# Side-chain swaps in a minibinder for a TetR/AcrR family regulator

The target was a TetR/AcrR family transcriptional regulator from Streptosporangiales.

Target sequence: MVENRARRDQLGDAAIEVLAGQGGRGLTHRAVDRAAGLPEGTAKNYFPTRDSLLQAAAERCVERYWSELRQAELHTVDQLLALLRQLIDRALTVNRPRVLAYIELHAEASRNPQVQRTLARLTRADLDLHLAAHQAAGLPATRESAAIVTLTINSALTYLLTQEPDVLASYGLDDLDHFLSRLISTTYPHHRR

Starting binder sequence: MKKMTLKELNKKVEELVERFKKLKDEAALKALSKEIIELFKEFVKQNPGENVHNLKMILAYVKFATNRDFIFKEADEIFDSQEKS

Here is the predicted structure of the unmutated complex.
Amino acid sequence: MVENRARRDQLGDAAIEVLAGQGGRGLTHRAVDRAAGLPEGTAKNYFPTRDSLLQAAAERCVERYWSELRQAELHTVDQLLALLRQLIDRALTVNRPRVLAYIELHAEASRNPQVQRTLARLTRADLDLHLAAHQAAGLPATRESAAIVTLTINSALTYLLTQEPDVLASYGLDDLDHFLSRLISTTYPHHRR
Amino acid sequence: MKKMTLKELNKKVEELVERFKKLKDEAALKALSKEIIELFKEFVKQNPGENVHNLKMILAYVKFATNRDFIFKEADEIFDSQEKS
């Protein structure tokens, strides 16, 4: 049972590597087995369909950053800003393959209803987490305001991964502390002092 | 007499959620769900001044990871009671 969970996590991580490096077209059970360094047939035994493999990859993409988010003890807006900055920094470094894979999964969802349903479940949970985080920081958050902040940060992450420095600077993404501070203050213009 | 910290609660919840994912017996799943709910109740009793929104982040994870929102409705009521007081 413990070995089964570790093997599923290993395969999910391998699927992330395949998605990040080869896109959705590269994702096959064989490619995942090779990326994991496991015998042929292993991925299919754990994830019988391509859709189940995509689902496993999608859940793995968010798992680490969600853990970081919910382990934070938030009490102030400054703590929230520091946390969001840390999450972005990690998304651009240790979690970069997970962000790249998640972008590929969104492209897949446009033509794959099963992936779309998986992403919807993840997105709802992600919004619940961010809403609670804004509230913990003392902000008068609603689902709408939390969604605006979250969508903006996700869009900024895509740009940070894909745009040249001049474009990033013109969007204010060359100073992430300032960007995040302005995003929060614009969304919550009367937030608690 | 050391109170459970939020980090310790998070770790215990993660352990119970991982056990939850391995079980198939519905009676065992219900028993484990109640164990998770009791952990939240005990934390609130030990930490009456805790910012309940930090607990809601852990609960959001539990609901997602177990895919059992309905069972964890009782935990929402604990937080609602704290906010009203």

All structures and effects on binding here were computed rather than measured, so they may be mistaken.

## N51->Q

The first variant swapped N51->Q in a binder loop, and predicted affinity fell. N51 had rested against the target's A136 and hydrogen-bonded to the target backbone at L74 and A136. With glutamine, the binder could not be placed reliably, so there were no new contacts to inspect. Glutamine carries the same amide one carbon farther out, which suggests that reach mattered here.

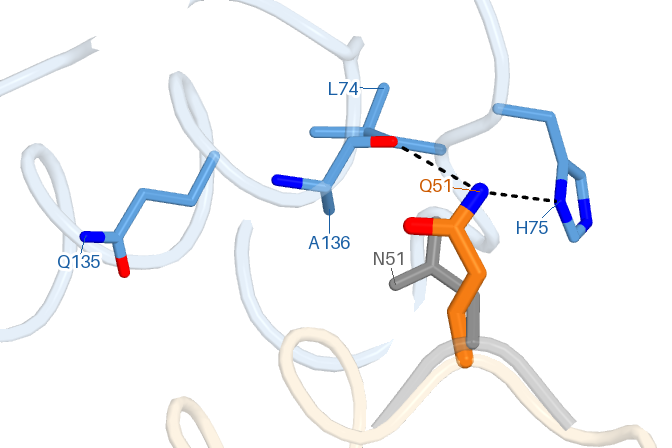
The binder's N51->Q swap, with the old side chain in gray, the new one in orange, and target residues L74, H75, Q135 and A136 in blue. Here and below, any dashes link polar atoms that lie close in one sampled model; some don't hold up in repeat predictions, and the text doesn't count them.

## E18->Y

In the binder's first helix, E18->Y left predicted affinity about where it was. The glutamate had formed a salt bridge with the target's R5. Tyrosine lay against that arginine instead and hydrogen-bonded to the target backbone at M1. The new interactions seemed to be worth roughly as much as the lost charge pair, and the starting design remained the baseline, the best design so far.

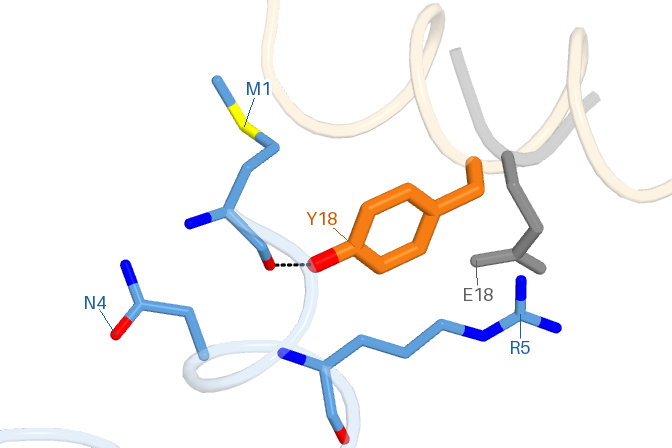
E18->Y on the binder, beside target residues M1, N4 and R5.

## M57->A and Y61->R

A variant combining M57->A and Y61->R, both in the binder's third helix, came out behind in the prediction. M57 had nestled among the target's R70, L129, A132 and A133, while Y61 leaned on the same R70. No dependable pose emerged for the variant. Alanine may have left a nonpolar patch uncovered, and the new arginine may have been repelled by the target's R70, but this variant could not separate those effects.

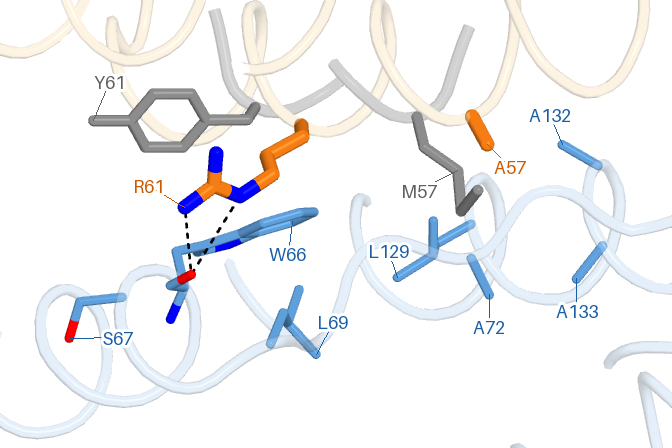
The binder's M57->A and Y61->R swaps, with target residues including W66, L69, L129 and A133.

## N10->R

Predicted affinity hardly moved with N10->R in the binder's first helix. Asparagine had hydrogen-bonded to both the side chain and the backbone of the target's R70. Arginine kept the backbone bond, lost the side-chain bond and reached the backbone of the target's Q71. The binder's M57 also gained contact with the target's L74. These changes apparently evened out, and the swap was not kept.

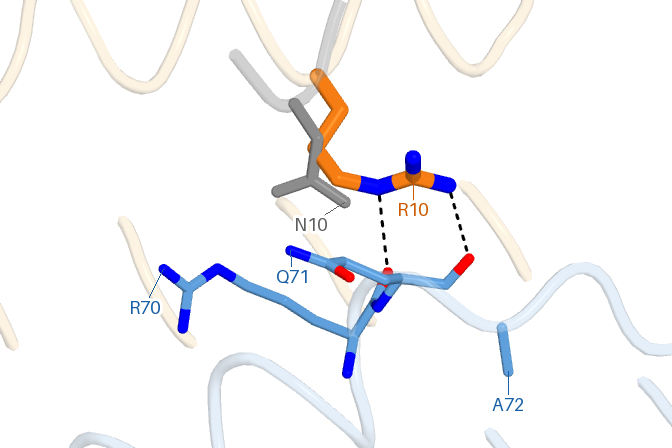
N10->R on the binder, next to the target's R70, Q71 and A72.

## E18->Y and A60->I

Next, E18->Y was paired with A60->I in the binder's third helix, and predicted affinity rose sharply. A60 had touched the target's L129, whereas the larger isoleucine lay against both D128 and L129. The binder's Y18 again traded a salt bridge for close contact with the target's R5, and the binder's N10 picked up the target's Q71.

Since E18->Y alone had made little difference, A60->I was the likelier source of the gain, although the swaps may have worked together. A branched, nonpolar side chain plausibly filled space along the target helix that alanine had left open. Both swaps entered the baseline.

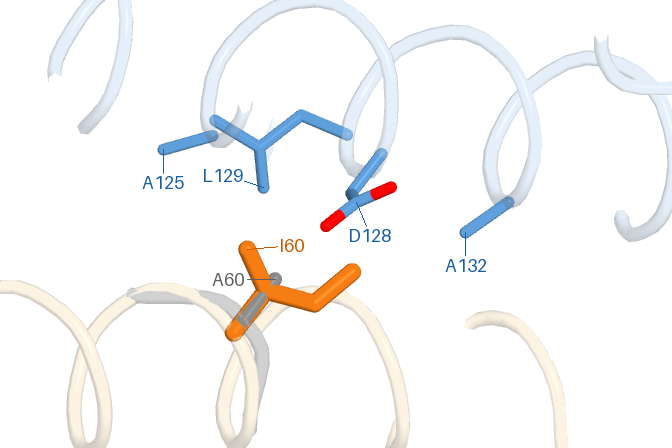
The binder's A60->I swap, with target residues A125, D128, L129 and A132.

## K22->E

Reversing a charge in the binder's first helix with K22->E was computed to be roughly neutral. Lysine had only grazed the target's V2, and glutamate made similarly faint contact with the target's M1 and R5. The position was probably too peripheral for its charge to count for much. A hydrogen bond appeared between the binder's E14 and the target's S67 without a clear benefit, and K22 stayed.

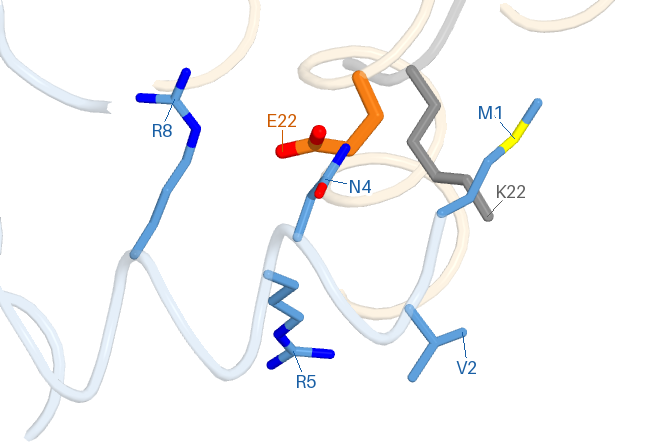
K22->E on the binder, with nearby target residues including M1, V2 and R5.

## N54->S

Shortening a side chain in the binder's third helix with N54->S decreased predicted affinity. N54 had sat against the target's E73 and hydrogen-bonded to the target backbone at L74. Serine merely brushed the target's L74 and A136, presumably too short to make that bond.

Losses also appeared elsewhere. The binder's L6 parted from the target's E73, and the target's R70 lost both its backbone bond to the binder's N10 and its contact with the binder's M57. The baseline kept N54.

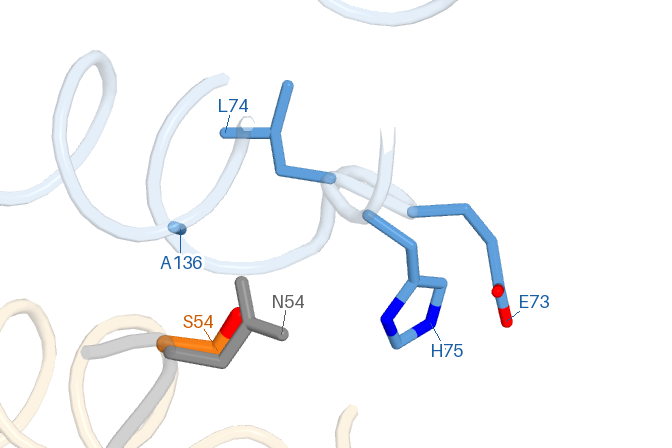
The binder's N54->S swap among target residues E73, L74, H75 and A136.

## N51->T

Back in the binder loop, N51->T was computed to be unfavorable. In the baseline, N51 touched the target's A136 and hydrogen-bonded to its backbone, but threonine found no lasting contact. The whole binder shifted, with its L6 leaving the target's E73 and its N10 leaving the target's R70.

The new pose offered a salt bridge from the binder's K21 to the target's E59 and brought the binder's H53 to the target's A72 and L74, apparently without making up the loss. With both the longer glutamine and the shorter, branched threonine behind, this site seemed to depend on asparagine's particular geometry.

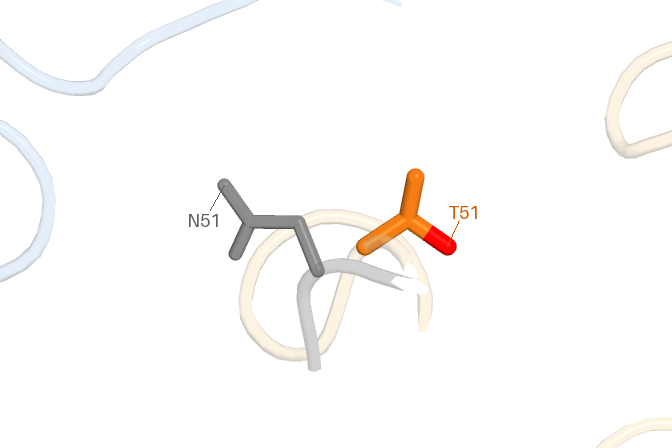
N51->T, with the old binder laid onto the new pose and no target residue near enough to draw.

## N67->R

The variant with N67->R, in the loop after the binder's third helix, finished about level with the baseline in the prediction. Asparagine had just skimmed the target's R121. Arginine formed a salt bridge with the target's E59, but also pressed its positive charge close to that of R121. Meanwhile, the binder's N10 and M57 lost contacts around the target's R70 and Q71. Those costs may have cancelled the new attraction, and the swap was dropped.

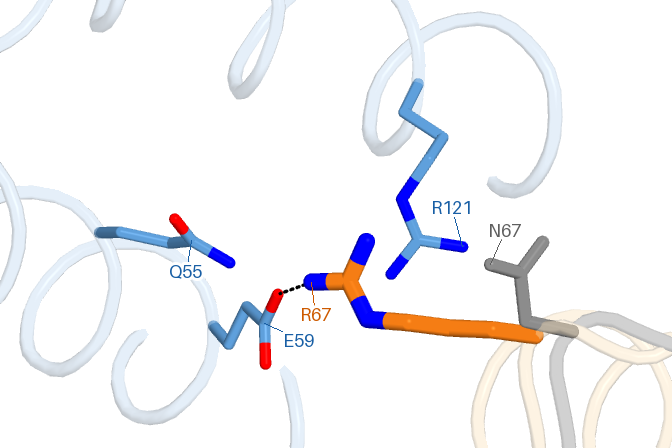
N67->R on the binder, with the target's Q55, E59 and R121.

## H53->Q

With H53->Q in the binder's third helix, predicted affinity fell. Both side chains lay against the target's Q135 and A136, but only histidine hydrogen-bonded to Q135. Glutamine can form such bonds too, so the rigid ring may have been better at holding a polar atom in position. The binder's E50 also came near the target's similarly charged E73. H53 was retained.

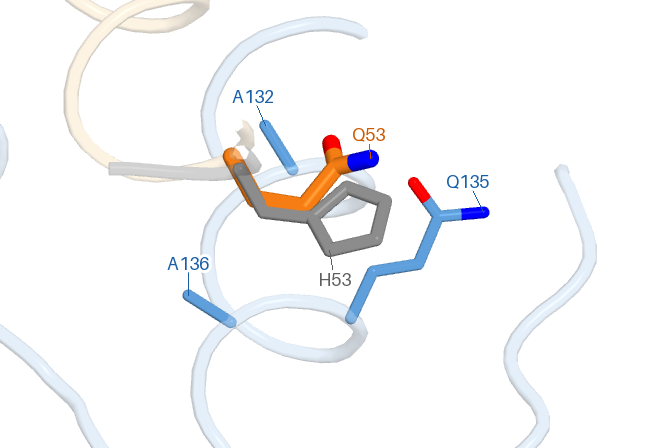
The binder's H53->Q swap, alongside target residues A132, Q135 and A136.

## M57->F

Putting an aromatic ring into the binder's third helix with M57->F caused a large decrease in predicted affinity. In the baseline, methionine fitted among the target's L69, R70, L129 and A133. The phenylalanine variant had no trustworthy bound arrangement. Both residues are hydrophobic, so shape was the likely problem: a flexible, unbranched chain can bend into a space that a broad, rigid ring cannot enter.

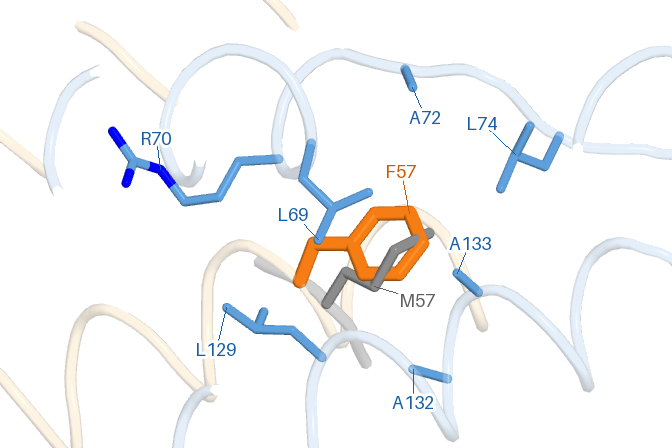
M57->F on the binder, with target residues including L69, R70, L129 and A133.

## M57->S

The M57->S variant, with a small polar residue at the same binder position, came out far behind in the prediction. Serine kept contact with the target's R70 but lost its nonpolar L69, L129 and A133. The binder's N10 also lost its bond to the target backbone at R70.

Taken with phenylalanine, and consistent with the earlier paired swap to alanine, this suggested a site that needed filling by something both nonpolar and pliable. M57 stayed in the baseline.

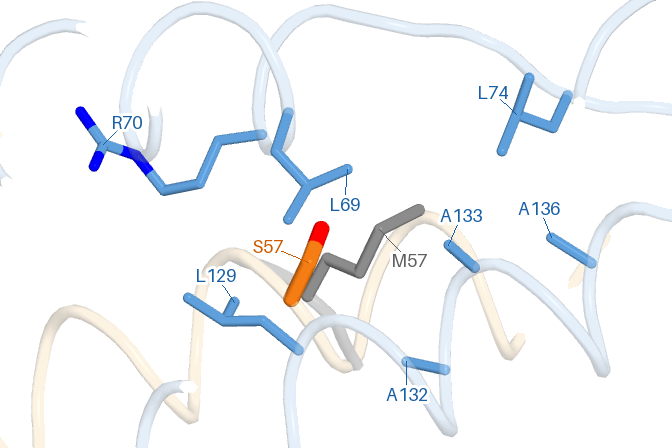
The binder's M57->S swap, shown with the target's L69, R70, L129, A133 and their neighbors.

## I78->L

In the binder's fourth helix, I78->L increased predicted affinity. Neither side chain had a persistent contact with the target. The only new feature at the interface was the binder's E50 approaching the target's E73, a pairing of like charges, so the contacts did not explain the gain. A change in the binder's own packing was one possibility. L78 was carried forward.

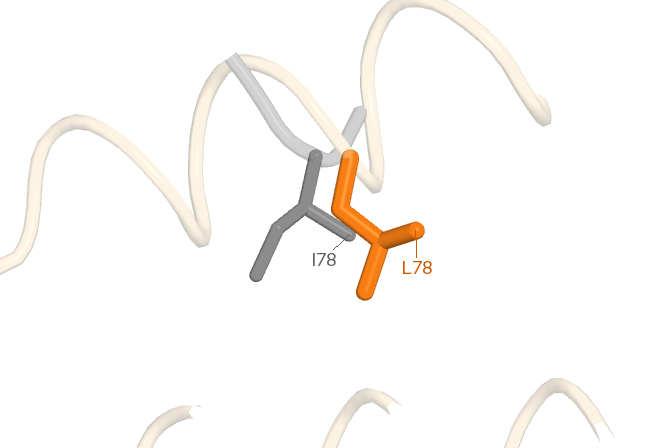
I78->L on the binder, with no target residue close enough to appear.

## L6->F

Near the start of the binder's first helix, L6->F came out ahead in the prediction. Leucine had touched the target's E73, and phenylalanine spread across both Q71 and E73. Polar side chains like these have nonpolar stretches, and the broad ring may have covered them more fully.

Elsewhere, the binder's E50 settled against the target's E73, while the binder's N10 and M57 lost packing with the target's R70 and L69, respectively. F6 joined the baseline.

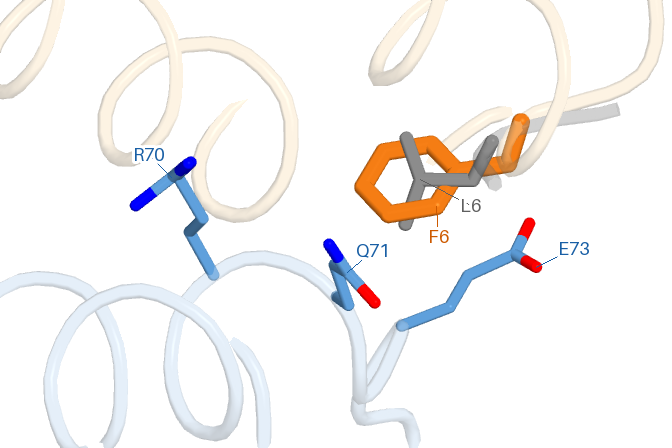
The binder's L6->F swap, beside target residues R70, Q71 and E73.

## R68->G

Removing a side chain from a binder loop with R68->G was computed to be unfavorable. Neither residue engaged the target consistently, although the binder's I60 lost touch with the target's A125. Direct contacts at the swapped position therefore offered no explanation. Glycine allows more backbone motion and might have loosened the neighboring third helix. The baseline kept R68.

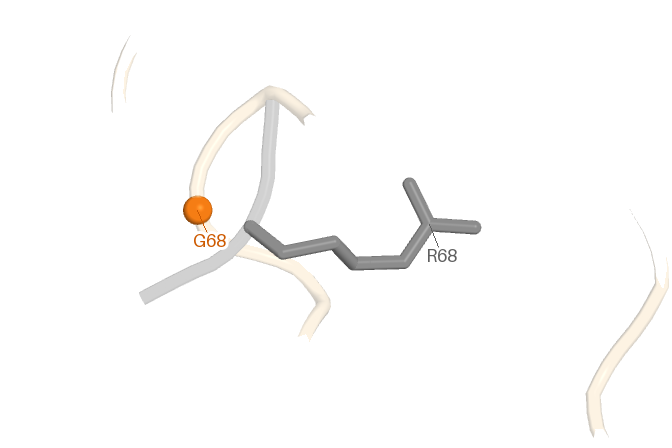
R68->G on the binder, with no target residue within drawing range.

## The resulting design

The best design overall carried L6->F, E18->Y, A60->I and I78->L. It came out far ahead of the starting binder in the prediction, with a confidently modelled interface.

Final binder sequence: MKKMTFKELNKKVEELVYRFKKLKDEAALKALSKEIIELFKEFVKQNPGENVHNLKMILIYVKFATNRDFIFKEADELFDSQEKS

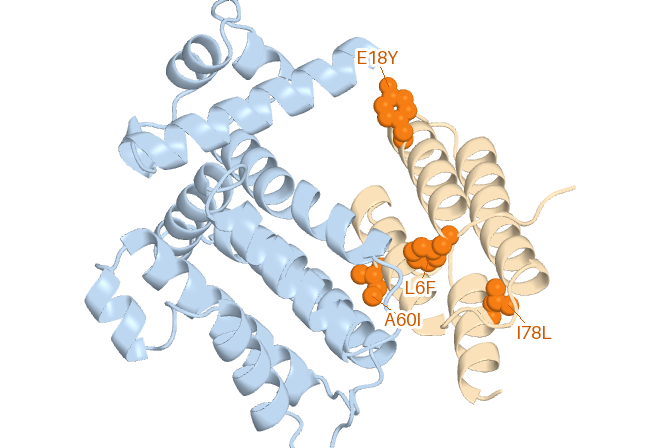
The whole final complex, with the target in pale blue, the binder in pale orange and the side chains that differ from the start as orange spheres.

## What this target wants from a binder

The predictions favored a closely fitted nonpolar face on the binder's third helix. Position 57 did best with methionine, which lay against the target's R70, L129, A132 and A133. Isoleucine at 60, introduced together with Y18, covered the target's A125, D128 and L129. The binder's Y61 met the target's R70, and the binder's F64 met the patch around the target's W66 and L122, though neither aromatic residue was tested alone.

Beside that face, the predictions favored precisely placed hydrogen bonds: asparagines at binder positions 51 and 54 for the target backbone at A136 and L74, and histidine at 53 for the target's Q135. On the binder's first helix, phenylalanine was preferred to leucine at 6, while positions 10, 18 and 22 tolerated the alternatives tried, as did loop position 67. Away from direct contact, leucine was favored at binder position 78 for reasons that remained unclear.

The binder changes to avoid, by these predictions, were a rigid ring or a small polar residue at 57, a different reach or shape at 51, 53 or 54, and glycine at 68.